# A helical minibinder at the surface of EspD

## The starting interface

The starting design was a 64-residue minibinder that laid two helices against the ESX-1 secretion-associated protein EspD from Actinomycetota. All structures and binding outcomes described here were computed, and none came from an assay.

Target sequence: MSDLGQQVGDVSVPESTEEFYAREFTVFNPAGSVGVTCNGRGQISALMLEPEALTNDETLAEEIVAIAGLARAKQRMELRLFTLLSAEAQGRNPDPIDRFCRRTQKLPTPEEYQDMESAEFARRYPA

Starting binder sequence: MDEEEEENREEKEILEDLIELVKDEFKQLRKKGRDPPKVRKKFEKVVRFLEEMLEEVKEIDERD

The predicted pose of the binder on its target:
């Protein structure tokens, strides 16, 4: 007796671990001239530099590092979401898993990531 | 658990990966013949700066 046909859209289906590992998380500076990609394994896997980025001699390396830090933070936020969704799909108690993500792995929430991005852009690219 | 030590370790990993990616990007430009002296110097400057940052992170690895 299966009654779930009308309610399939209510159930979140988590990505597989392999699908998550294959994801890419990219952050660009506001100008779009520097981009850094972090993959689902947490590795910085690509760097994109447009020609206009090369005119910024004195601070380009610092900018690359800042954008890379944001790309890694974005991946860590997404790892937190993936971990909690996977635990819920397995029927596990989320509280100890959430504490592990927060206290041991130091994974940011979506709000914490957005605050990090906004603060870094405000610091580096004052309007 | 020492969260500052973990953050420093993460920064070292990011810097090491970036250094390799910048070197790889420059290597690809050289293979295509697209590395005039001005571009070459900019990439060398970026790599040198990243390596200096990595060394600084190693020096402040420990807390007071």
């Amino acid at each position: 007796m299966s009654d779930l046909g009308q309610q399939v859209g209510d159930v979140s289906v988590p990505e597989s671990t392999e699908e998550f590992y294959a994801r890419e998380f990219t952050v660009f500076n506001p100008a779009g001239s520097v981009g850094v990609t972090c993959n689902g394994r947490g590795q910085i896997s690509a760097l994109m530099l447009e020609p206009e980025a090369l005119t910024n001699d004195e601070t380009l390396a610092e900018e690359i590092v800042a954008i890379a830090g944001l790309a890694r933070a974005k991946q860590r936020m997404e790892l937190r979401l993936f971990t909690l969704l996977s635990a819920e799909a397995q029927g596990r108690n989320p509280d100890p898993i959430d504490r592990f993500c927060r206290r041991t792995q130091k994974l940011p929430t979506p709000e914490e990531y957005q605050d990090m991005e906004s603060a870094e852009f405000a610091r580096r690219y004052p309007a | 658990m020492d969260e500052e030590e973990e953050e420093n370790r993460e920064e070292k990993e990011i810097l090491e990966d970036l250094i390799e990616l910048v070197k790889d990007e420059f290597k690809q430009l050289r293979k295509k013949g697209r590395d005039p002296p001005k571009v070459r110097k900019k990439f060398e400057k970026v790599v040198r700066f990243l390596e200096e940052m990595l060394e600084e992170v190693k020096e402040i690895d420990e807390r007071d």

On the binder's first helix, Leu18 rested against Ile64, Val65 and Ala68 of a target helix, while Leu21 covered the target's Ile44 and the adjoining strand, Ser45 to Leu47. Binder residues Glu10 and Glu13 formed salt bridges with target Arg72. From the second helix, Val46, Phe49, Leu50 and Met53 lay along the target between Leu60 and Val65, and Lys42 reached target Leu54. Each mutant carried one change to the binder and was compared with the current lead, initially this design.

## The strand and the central helix

Leu21→Gly left predicted binding about the same. Leucine had spanned the target from Ile44 to Leu47, whereas glycine only grazed Leu47, and binder Glu10 also stopped resting against target Arg72. The leucine apparently offered little net benefit despite its reach, but the starting design remained the lead.

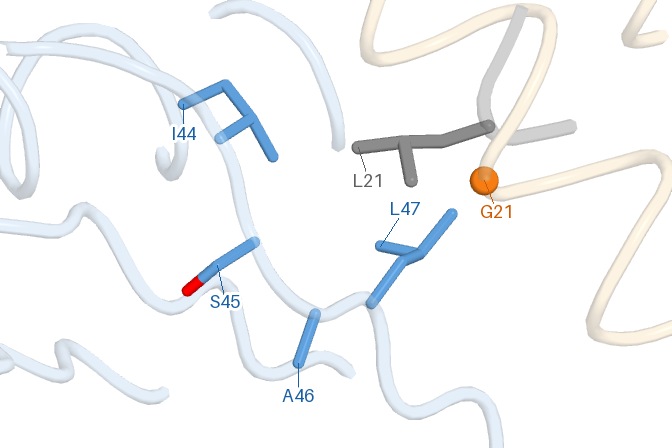
Leu21→Gly beside target Ile44 to Leu47, with the old side chain gray, the new one orange and target residues blue. In every panel, a dashed line is a polar contact in that particular model; the text counts only contacts that most of the models share.

Phe43→Ile was likewise neutral in the calculation. The phenylalanine had only brushed target Leu49, and isoleucine made no lasting contact, so there was probably little to lose at the interface.

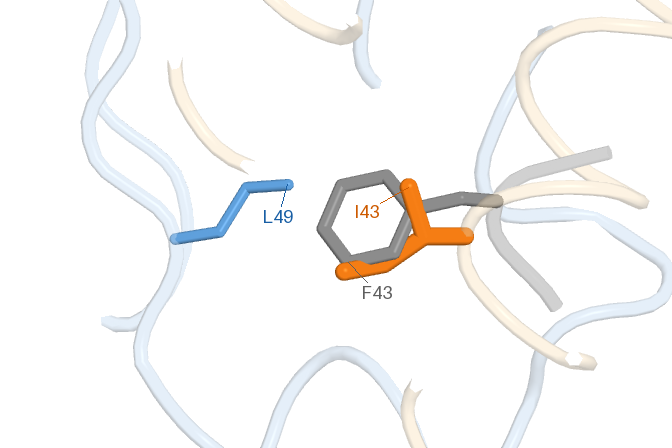
Phe43→Ile near target Leu49.

Leu18→Lys was expected to reduce affinity greatly. Leucine had fitted against target Ile64, Val65 and Ala68, and with lysine the complex could not be modelled reliably. The likely cost was burying a charge on a surface that offered no compensation for the loss of water.

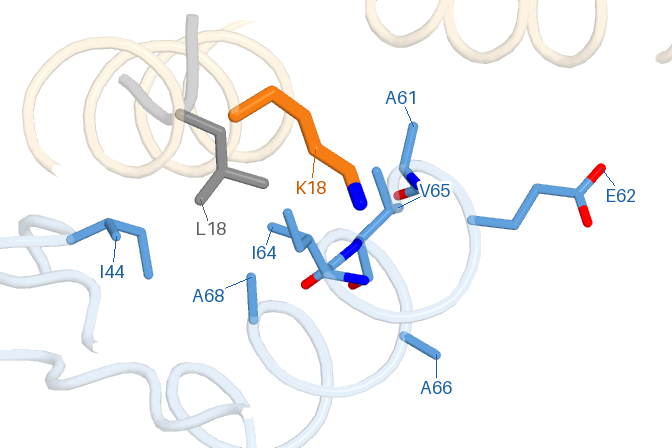
Leu18→Lys, laid onto the earlier design's pose, among target residues including Ile64, Val65 and Ala68.

With Leu18→Glu, predicted binding was also far weaker. Again no dependable arrangement replaced the leucine's contacts. Since both signs of charge fared badly, the patch appeared to need a nonpolar partner.

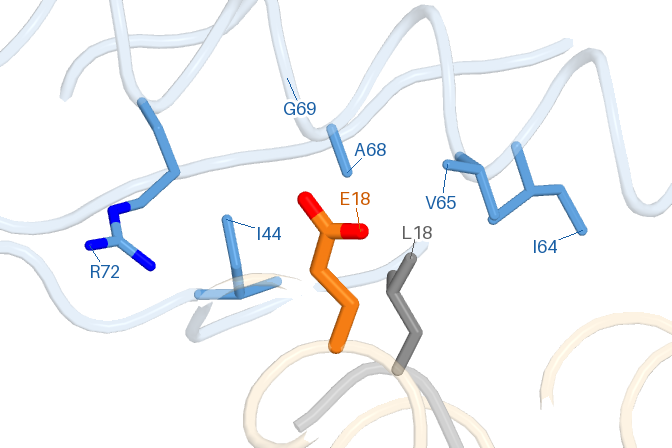
Leu18→Glu with target Ile44, Ile64, Val65, Ala68 and Arg72.

Val46→Phe came out behind in the prediction. Valine had touched target Leu60 and Ala61, but the ring retained only Leu60. A new hydrogen bond from binder Asp17 to the backbone of target Ile44 did not make up the difference. The rigid ring may have been the wrong shape to settle against the helix.

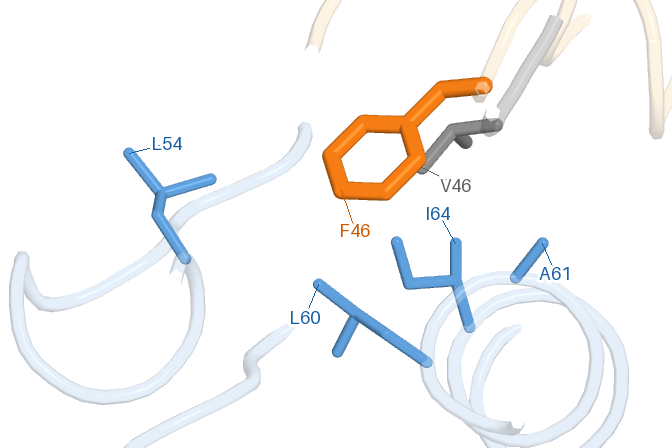
Val46→Phe beside target Leu54, Leu60, Ala61 and Ile64.

## The margins at Arg72 and Leu54

Glu10→Gln made no appreciable difference to predicted affinity. Glutamate had lain against target Arg72 and formed a salt bridge with it, while the neutral amide only skimmed Arg72 and Arg76. Ion pairs exposed to water often contribute little, which may explain the tolerance.

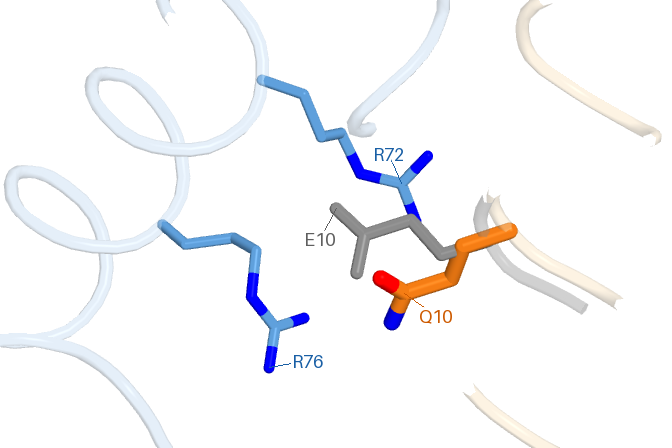
Glu10→Gln near target Arg72 and Arg76.

The calculation neither favored nor disfavored Lys42→Arg. Arginine preserved the lysine's contact with target Leu54 and its hydrogen bond to that residue's backbone. It also bonded to the backbone of target Asn56 and leaned on Thr55 and Asp57, yet this wider reach brought no computed advantage.

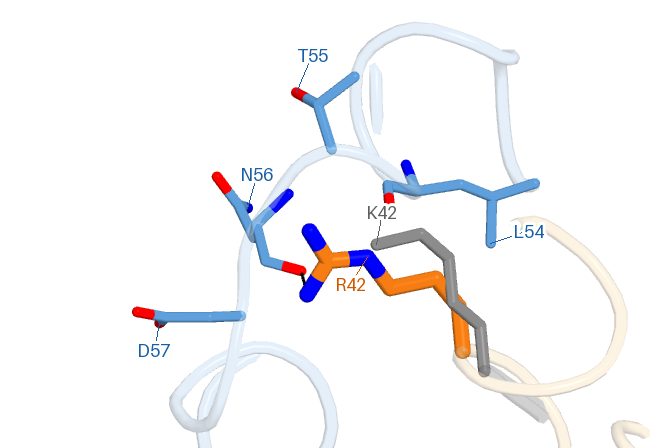
Lys42→Arg alongside target Leu54 to Asp57.

Lys42→Tyr gave a poorer predicted binder. Where lysine had engaged target Leu54, the tyrosine mutant had no well-defined binding geometry. A large aromatic group may have been hard to accommodate there, although no contacts could confirm this.

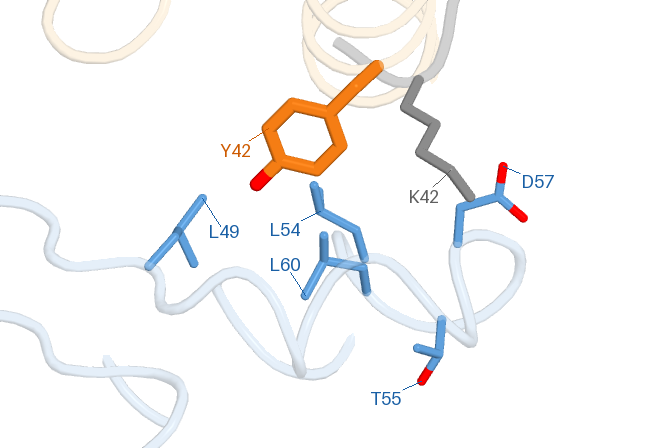
Lys42→Tyr with target Leu49, Leu54, Thr55, Asp57 and Leu60.

## The nonpolar faces of the binder helices

Leu18→Trp was strongly disfavored by the calculation. The fit against target Ile64, Val65 and Ala68 gave way to an uncertain placement of the binder. Tryptophan is hydrophobic but much bulkier than leucine, so the site seemed to restrict size as well as charge.

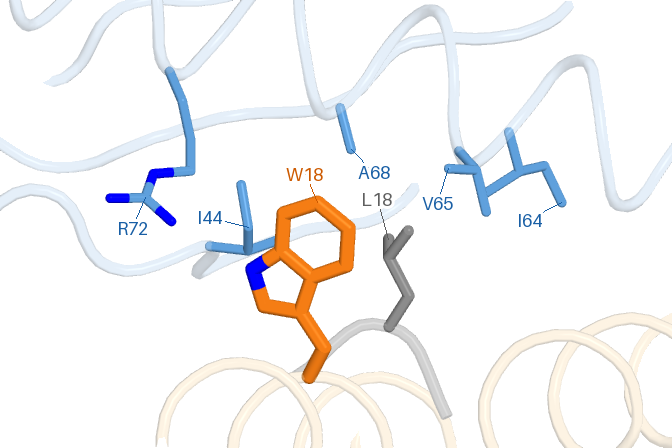
Leu18→Trp among target Ile44, Ile64, Val65, Ala68 and Arg72.

Predicted binding was weaker for Phe43→Asn. The mutant could not be positioned with confidence, a result that the phenylalanine's faint contact with target Leu49 did not explain. Because isoleucine had been tolerated, a nonpolar residue here may have supported the binder's own fold.

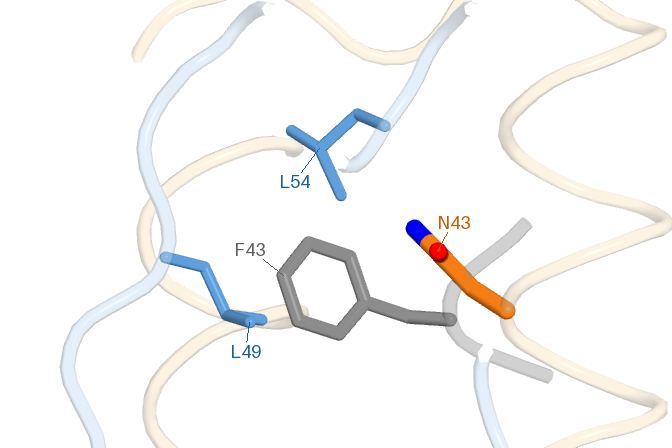
Phe43→Asn near target Leu49 and Leu54.

Leu21→Val was expected to enhance affinity, and this mutant became the current lead. Valine covered the same stretch of target as leucine, Ile44 to Leu47. Elsewhere, binder Asp17 gained a hydrogen bond to the backbone of target Ile44, while binder Ile14 lost touch with that residue and Glu10 lost its salt bridge to target Arg72. A side chain branched close to the backbone may have seated more comfortably on the strand, retaining the coverage that glycine lacked.

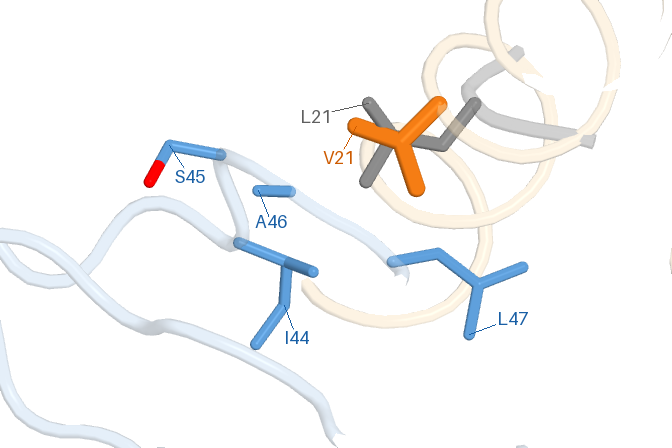
Leu21→Val against target Ile44, Ser45, Ala46 and Leu47.

Val46→Leu came out ahead in the prediction and joined Val21 in the lead. Leucine kept the valine's contacts with target Leu60 and Ala61 and extended to Ile64, while binder Lys45 formed a salt bridge with target Glu58. Unlike the phenylalanine ring, the flexible aliphatic chain seemed able to fill more space without giving up Ala61.

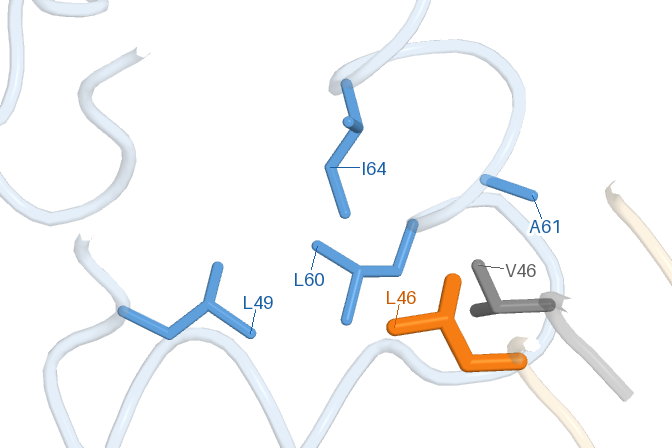
Val46→Leu beside target Leu49, Leu60, Ala61 and Ile64.

## The acidic loop and the strand edge

Lys42→Pro was level with the current lead in predicted binding and was not retained. Proline still touched target Leu54 but gave up the backbone hydrogen bond, along with the salt bridge that lysine made to target Asp57 in this lead. Binder Lys45 also lost its hold on target Asp57 and Glu58. This polar network therefore appeared dispensable.

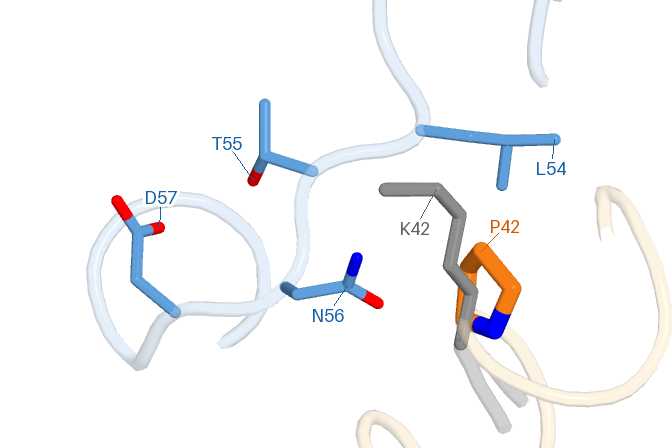
Lys42→Pro alongside target Leu54 to Asp57.

Phe49→Lys produced a better predicted binder and was carried forward. In the lead, the ring had rested against target Glu58 and Ala61, whereas lysine touched only Ala61. No salt bridge from the lysine appeared, so direct contacts did not account for the gain. A positive charge may simply have suited the acidic surroundings of target Asp57, Glu58 and Glu62 better than a hydrophobic ring.

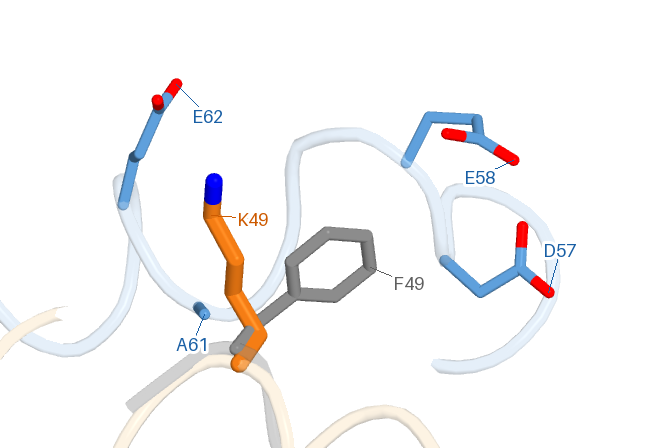
Phe49→Lys near target Asp57, Glu58, Ala61 and Glu62.

Val21→Ile left expected affinity essentially unchanged, so valine stayed. In this lead, valine lay over target Ser45, Ala46 and Leu47, and isoleucine traded Leu47 for Ile44. Both residues branch at the β-carbon, consistent with that shape suiting the strand.

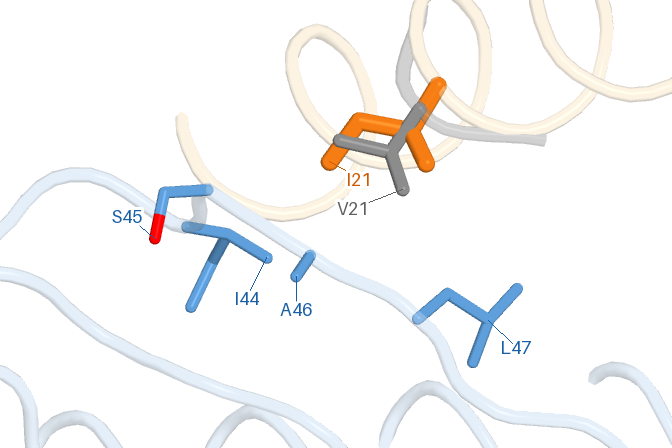
Val21→Ile against target Ile44 to Leu47.

For Lys42→His, the prediction showed neither gain nor loss. Histidine kept both the side-chain contact and the backbone hydrogen bond with target Leu54, and it replaced the salt bridge to target Asp57 with a hydrogen bond. The salt bridges from binder Glu10 to target Arg72 and from binder Lys45 to target Glu58 disappeared. A small ring was thus accepted where tyrosine had not been, though the lead kept its lysine.

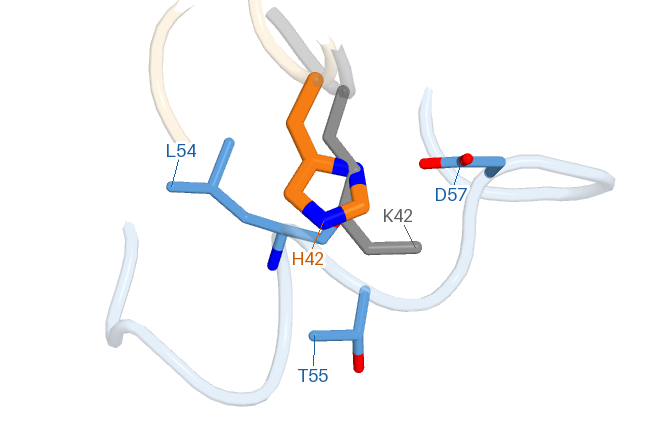
Lys42→His with target Leu54, Thr55 and Asp57.

## The contact with Arg72

Glu10→Asn matched the current lead in predicted affinity. The glutamate's salt bridge and close contact with target Arg72, both present in this lead, were replaced by a hydrogen bond from the shorter amide. As with glutamine, the charge seemed unnecessary.

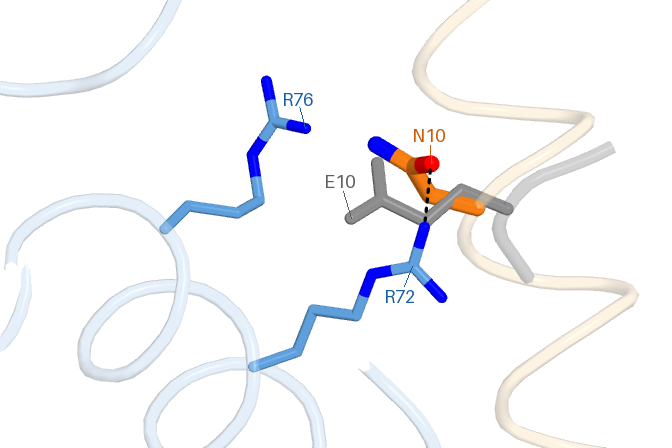
Glu10→Asn near target Arg72 and Arg76.

Glu10→Ser also had no clear effect on computed binding, and glutamate remained. The small hydroxyl hydrogen-bonded to target Arg72 in place of the ion pair, suggesting that side-chain length mattered as little as charge.

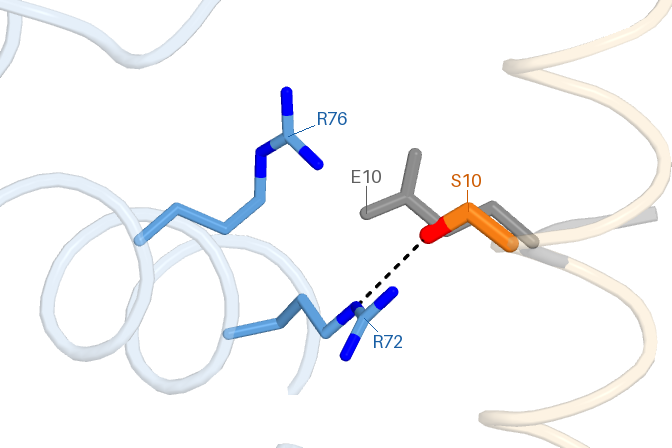
Glu10→Ser near target Arg72 and Arg76.

## The resulting interface

The best design overall combined Leu21→Val, Val46→Leu and Phe49→Lys. Its predicted binding was far stronger than that of the starting design, and its interface was modelled with confidence.

Final binder sequence: MDEEEEENREEKEILEDLIEVVKDEFKQLRKKGRDPPKVRKKFEKLVRKLEEMLEEVKEIDERD

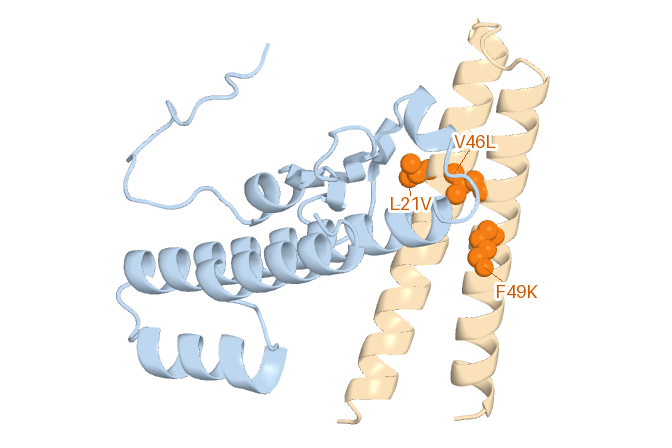
The whole final complex, with the target pale blue, the binder pale orange and the side chains that differ from the start shown as orange spheres.

Taken together, the predictions favored a closely fitted aliphatic centre. Binder position 18 was the most sensitive, calling for leucine against target Ile64, Val65 and Ala68. Leucine was also preferred at binder position 46, over target Leu60, Ala61 and Ile64, and valine or isoleucine at position 21, over the strand. Binder Ile14, Asp17, Leu50 and Met53 added to the modelled interface but were never varied.

Toward the margins, the calculations favored lysine over phenylalanine at binder position 49, beside the target's acidic residues, and a nonpolar residue at position 43. Position 10 accepted every polar residue tried, and position 42 accepted lysine, arginine, histidine or proline, so individual polar contacts there seemed to count for little. The choices to avoid, on these predictions, were a charge or tryptophan at binder position 18, a large aromatic ring at 42 or 46, and asparagine at 43.